The starting design is an antibody Fv directed at a YokU family protein from Bacillaceae. Every structure and outcome described here is a model's prediction, not an experimental result.

Target sequence: MTNNSLKCDWCQEDNLEELKAVVHWELPDGSRAITITNVPSFYCEKCKFTYQKEDVVKTIEDQLLLISTELLPVSVSFEELMKQPRLLKRNYFDFSSYN

Starting design: VH: QVQLVQSGAEVKKPGSSVKVSCKASGGDFSRHIISWVRQAPGQGLEYLGEVYPRAGIPNYNKKFKGRVTITADKSTSTAYMELSSLRSEDTAVYYCARRPWAISDGPFNPEYWGQGTMVTVSS VL: DVVMTQSPLSLPVTLGQPASISCRSSQSLDEEEEVIILNWFQQRPGQSPRRLIYKVSNRDSGVPDRFSGSGSGTDFTLKISRVEAEDVGVYYCMQKLGKQETFGQGTKLEIK

Binder residues carry the prefix VH or VL and are numbered sequentially along each chain; residues without a prefix belong to the target.

CDR-H3 lies along a target strand, where VH W101 and VH I103 form backbone hydrogen bonds with E26 and H24. VH R99 and VL K96 both make salt bridges to E26, with the acidic VH E50 nearby. CDR-H2 covers the loop at L27, P28 and D29, while VH R31 and VH R54 reach D62 on a helix. Each variant is compared with its parent, the best design up to that point.

## Variant 1: VH I103H

Relative to the parent, VH I103H makes the Fv a poorer predicted binder. Histidine keeps this CDR-H3 position's backbone hydrogen bond to H24 but loses the isoleucine's packing against H24 and E26. A branched, nonpolar side chain probably fits this face of the strand better than a flat, polar ring.

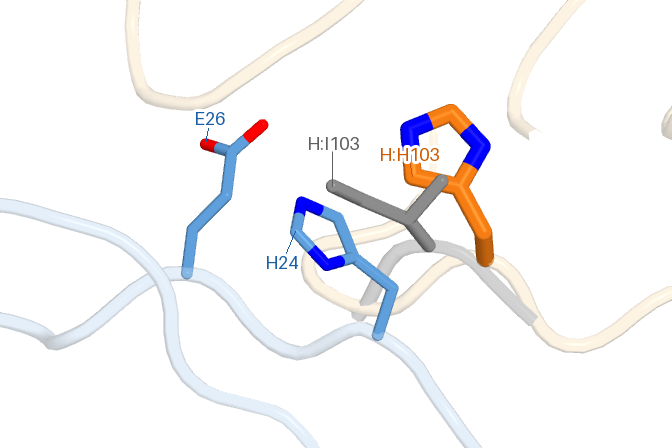
VH I103H beside target H24 and E26, with the old side chain in gray, the new one in orange and target residues in blue. These views use one predicted model apiece and draw its polar contacts as dashes; some don't hold up in repeat predictions, and the text doesn't count them.

## Variant 2: VH Y52W + VH F108K

Predicted binding with VH Y52W + VH F108K holds about level, and the parent stays. In CDR-H2, tyrosine donates a hydrogen bond to the L27 backbone and rests on P28; tryptophan lies against both without that bond. In CDR-H3, lysine trades the phenylalanine's contacts with K53 and E54 for a salt bridge to D9 and contact with W10. VL E34 also settles against V74. The two mutations could each be neutral, or they could cancel.

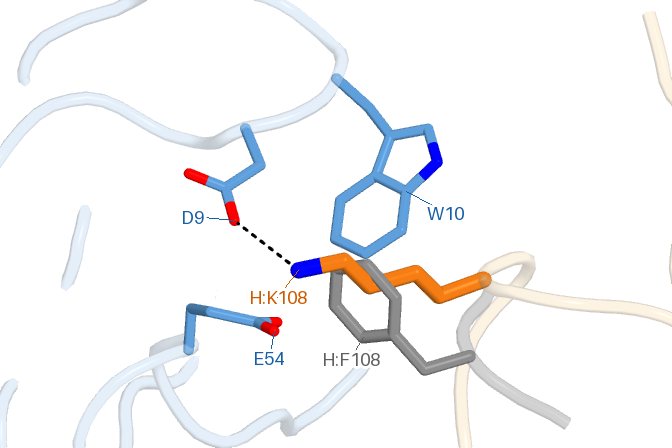
VH F108K with target D9, W10 and E54, the parent superimposed on the new pose.

## Variant 3: VH R99K

If VH R99K is made, the Fv is expected to bind worse. Arginine at this CDR-H3 position pairs with E26, whereas lysine finds no lasting partner on the target. Since both are positive, arginine's longer reach and broad guanidinium group seem to matter.

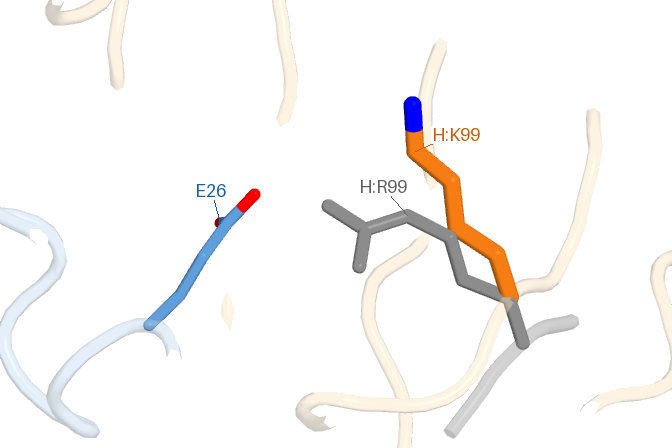
VH R99K and target E26.

## Variant 4: VH Y52K

The model suggests that VH Y52K leaves affinity lower than before. It cannot place this variant reliably, so what replaces the tyrosine's contacts with L27 and P28 is unknown. A charge may be unwelcome beside the nonpolar proline ring.

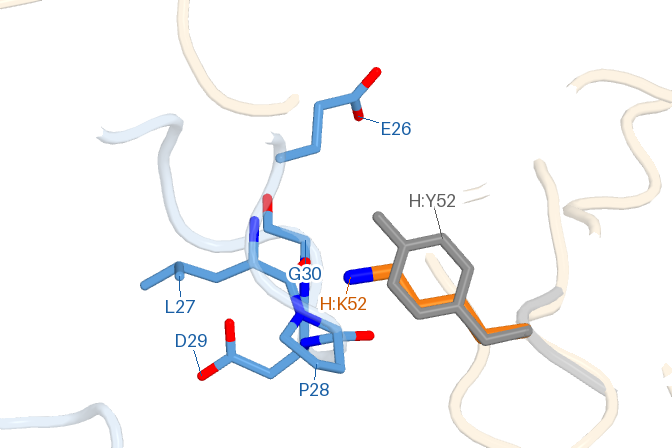
VH Y52K superimposed on the parent's pose, with target E26 through G30.

## Variant 5: VH R99G

Compared with the parent, VH R99G gives a far poorer predicted binder. Glycine has no side chain to bridge to E26, and the variant's position on the target is uncertain. Besides removing the charge, it may leave a gap and loosen the base of CDR-H3, which would explain a larger loss than with lysine.

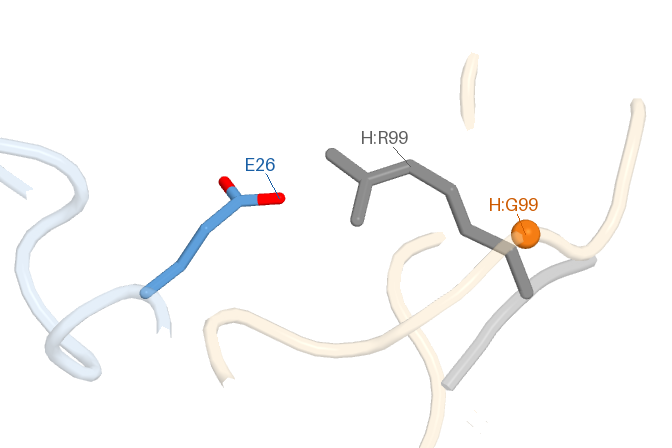
VH R99G superimposed on the parent's pose, with target E26.

## Variant 6: VH Y52N + VL E34D

Modelled binding with VH Y52N + VL E34D is about unchanged, so neither mutation is kept. Asparagine gives up the hydrogen bond to L27 and only grazes P28. In CDR-L1, the shortened acid moves from a faint contact with A33 to one with V74. VH P107 also loses W10. The contacts do not explain why these losses are tolerated.

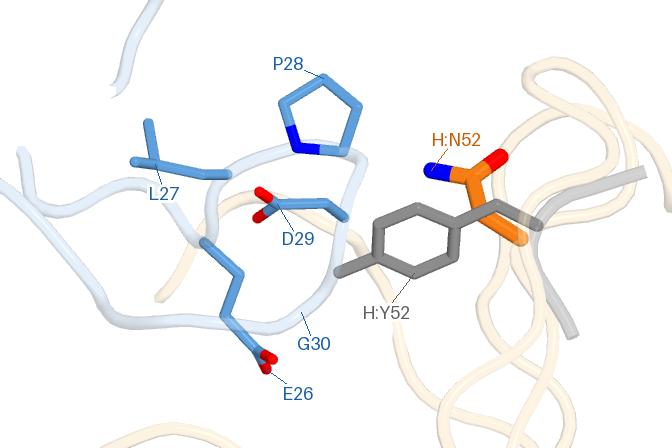
VH Y52N with target E26 through G30.

## Variant 7: VH Y52V + VH N59Y

With VH Y52V + VH N59Y, the Fv is predicted to bind worse. In the parent, VH Y52 engages L27 and P28, and VH N59 skims D29 and G30. The variant has no dependable placement to compare with these, and either CDR-H2 mutation could be responsible.

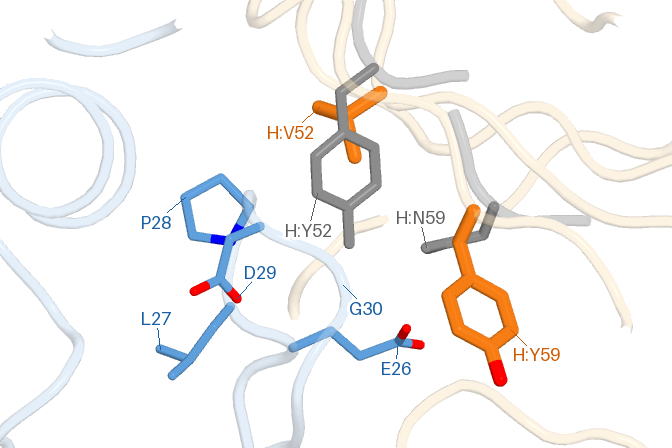
VH Y52V + VH N59Y with target E26 through G30.

## Variant 8: VH R54V + VL E32D

The model puts affinity higher with VH R54V + VL E32D, and this variant becomes the parent. Valine in CDR-H2 gives up the arginine's salt bridge to D62 but stays against L65. In CDR-L1, aspartate brushes V74, where glutamate has no consistent contact. VH Y52 gains a hydrogen bond to E26 and contact with G30, and VH F108 meets D9.

A compact hydrophobic side chain plausibly suits the helix's leucine, but the gain cannot be assigned to either mutation alone.

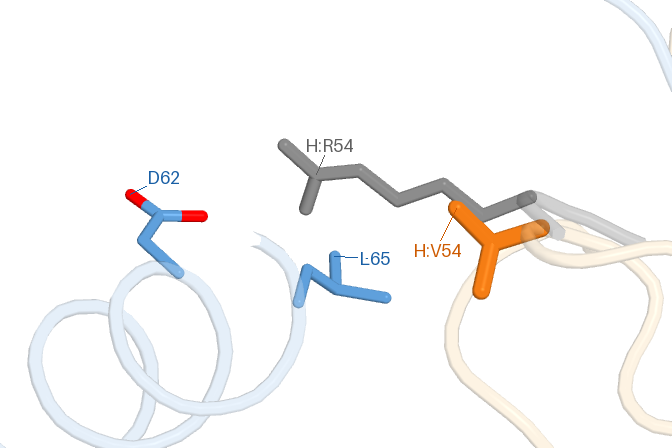
VH R54V with target D62 and L65.

## Variant 9: VH S104Y

Against the new parent, VH S104Y makes a poorer binder in the model. Serine in CDR-H3 lightly meets Q52, while tyrosine leans on W25. VH N59 gains a hydrogen bond to the D29 backbone, but VH F108 loses D9 and VL K55 loses H24. Accommodating the ring and its hydroxyl may cost more than the new contacts return.

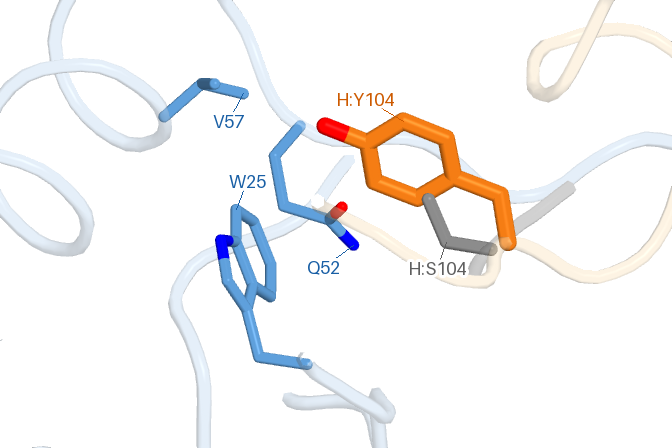
VH S104Y with target W25, Q52 and V57.

## Variant 10: VH Y52S

Computed binding with VH Y52S worsens. Tyrosine bonds to E26 and covers P28 and G30, whereas serine offers only a hydrogen bond to the P28 backbone. Contacts appear elsewhere, VH R31 with L65, VH A55 with D29 and VH F108 with K53, without making up the difference. Serine may be too small to cover the proline.

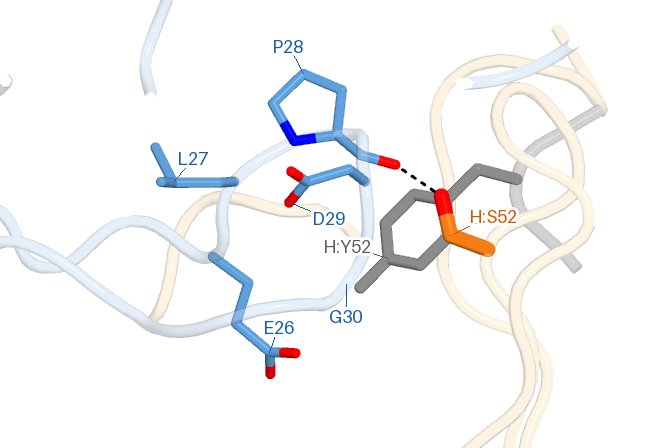
VH Y52S with target E26 through G30.

## Variant 11: VL I37V

If VL I37V is made, the Fv is expected to bind less well. This CDR-L1 isoleucine just reaches A33, and valine, one carbon smaller, makes no persistent contact. So faint a contact hardly explains the result; the isoleucine might also support the binder's own loops.

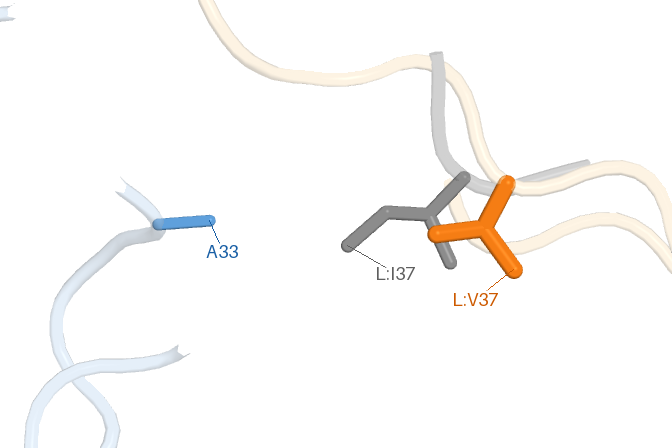
VL I37V and target A33.

## Variant 12: VH F108R

The model suggests that VH F108R raises affinity, and the mutation is carried forward. Phenylalanine sits against D9 and Y51. Arginine forms salt bridges with D9 and E54, lies along W10 and donates a hydrogen bond to the Q52 backbone. A long cation appears well suited to this patch of acids around an aromatic ring. Lysine also reaches D9 and W10 in variant 2, but the second mutation and different parent there prevent a direct comparison.

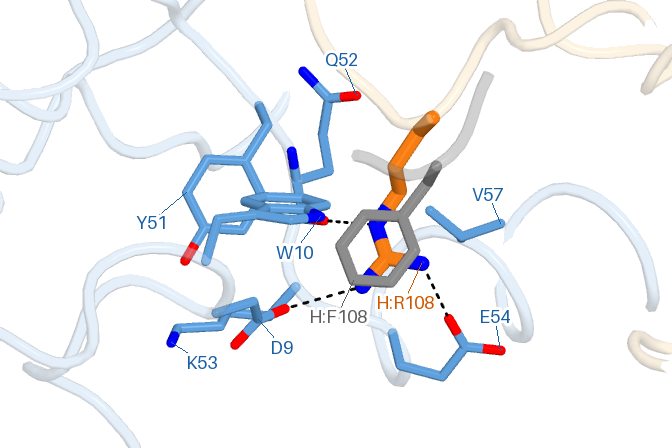
VH F108R with target D9, W10, Y51, Q52, K53, E54 and V57.

## Variant 13: VH G106S + VH P107D

Relative to the parent, VH G106S + VH P107D makes a much poorer predicted binder. Serine, like the glycine, only skims F49, and adds a light touch on T50. Proline nestles against W10 and F49, but aspartate scarcely reaches F49. The Fv shifts on the target: VH W101 gains contacts with E26 and L27, while VH Y52 loses E26, P28 and G30.

Glycine and proline may set the shape of this part of CDR-H3, and an acid is probably a poor match for aromatic rings near D9. The pair does not separate these effects.

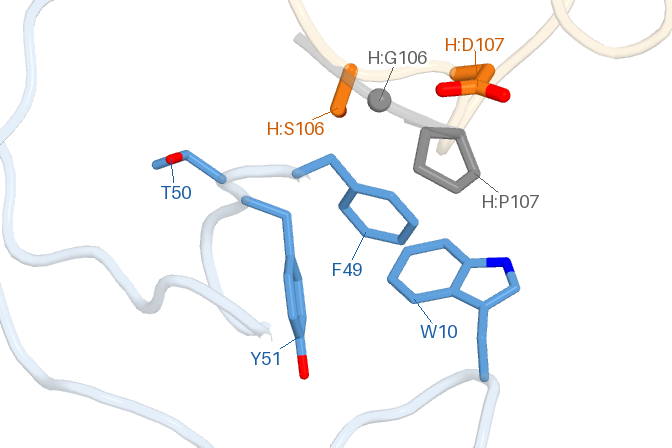
VH G106S + VH P107D with target W10, F49, T50 and Y51.

## Variant 14: VH S104F

Predicted binding with VH S104F holds roughly steady, and the parent is retained. Phenylalanine replaces the serine's glancing contacts at H24 and Q52 with packing against W25 and V57. VH W101 rearranges its hydrogen bonding to the E26 backbone and gains packing there, while VH R108 loses its bridge to D9. Gains and losses appear to balance. As with tyrosine here, reaching W25 coincides with a lost contact at D9.

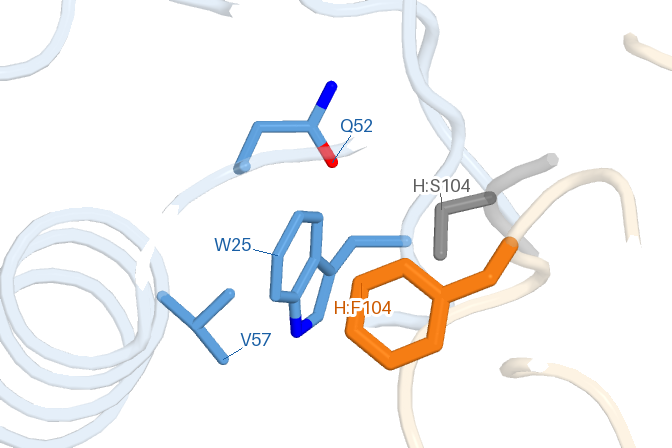
VH S104F with target W25, Q52 and V57.

## Variant 15: VH R99Y + VL G98H

With VH R99Y + VL G98H, the Fv is expected to bind far worse. Tyrosine makes only marginal contact with E26 in place of the salt bridge. In CDR-L3, glycine brushes G30 and S31, and histidine only S31. VH R31 no longer sits near the like-charged K58, but this brings no rescue. Variants 3 and 5 point to the lost arginine as a likely cause, though the histidine may contribute.

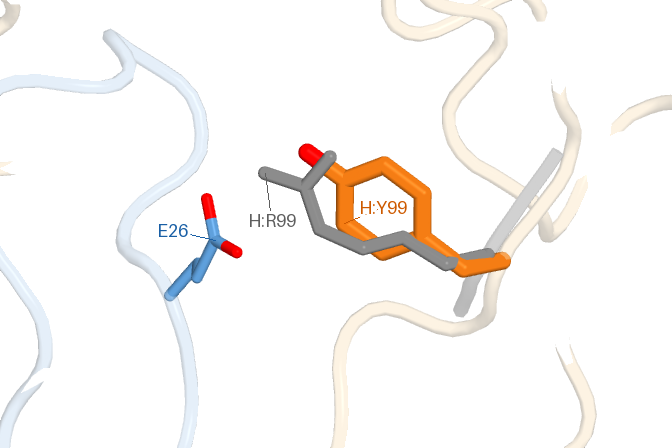
VH R99Y and target E26.

## Variant 16: VH Y52L

The model suggests that VH Y52L leaves affinity higher than before, and the mutation is kept. Leucine stays against P28 while giving up the tyrosine's hydrogen bond to E26 and contact with G30. VH A55 joins it at P28. VH W101 gains packing against E26 and exchanges one hydrogen bond to that residue's backbone for another, and VL K55 loses its packing against H24. A well-fitted nonpolar cover for the proline seems to be worth more than the tyrosine's hydroxyl.

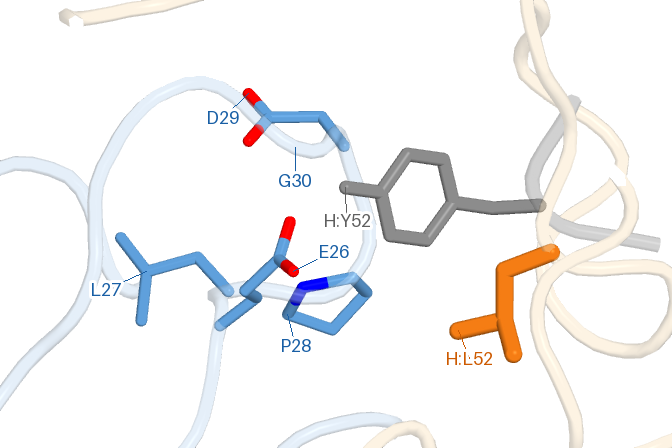
VH Y52L with target E26 through G30.

## The best design and what the target wants

The best design carries VH Y52L + VH R54V + VH F108R + VL E32D. It is predicted to bind far better than the start, with a confidently modelled interface.

Final design: VH: QVQLVQSGAEVKKPGSSVKVSCKASGGDFSRHIISWVRQAPGQGLEYLGEVLPVAGIPNYNKKFKGRVTITADKSTSTAYMELSSLRSEDTAVYYCARRPWAISDGPRNPEYWGQGTMVTVSS VL: DVVMTQSPLSLPVTLGQPASISCRSSQSLDEDEEVIILNWFQQRPGQSPRRLIYKVSNRDSGVPDRFSGSGSGTDFTLKISRVEAEDVGVYYCMQKLGKQETFGQGTKLEIK

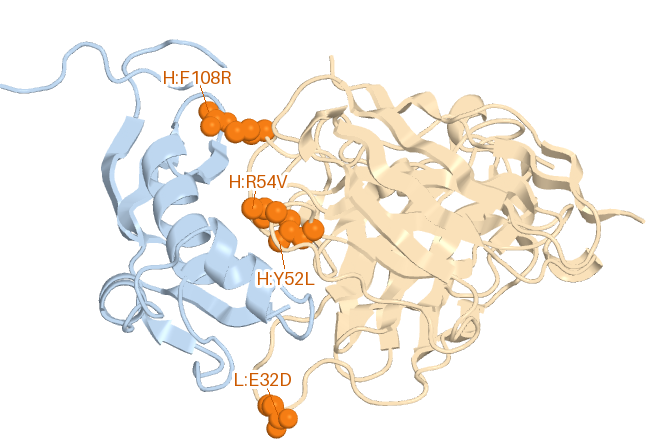
The whole final complex, with the target in pale blue, the binder in pale orange and side chains that differ from the start as orange spheres.

The predictions favor a CDR-H3 laid along the target strand from H24 to E26. VH W101, never varied here, spans that strand, P28 and the helix at E61, L64 and L65. Isoleucine is preferred to histidine at VH 103, and VH 99 calls for arginine, which pairs with E26 alongside VL K96.

Around this core, the model favors leucine at VH 52 over P28, and arginine at VH 108 beside D9 and W10. Valine at VH 54, against L65, and aspartate at VL 32 are supported only as a pair.

The predictions argue against replacing VH R99, even with lysine, changing VH G106 and VH P107 together to serine and aspartate, or trimming VL I37 to valine. Lysine and serine are disfavored at VH 52, although asparagine is tolerated in a double mutant. VH 104 can stay small, since the aromatic rings tried there reach W25 without improving predicted binding.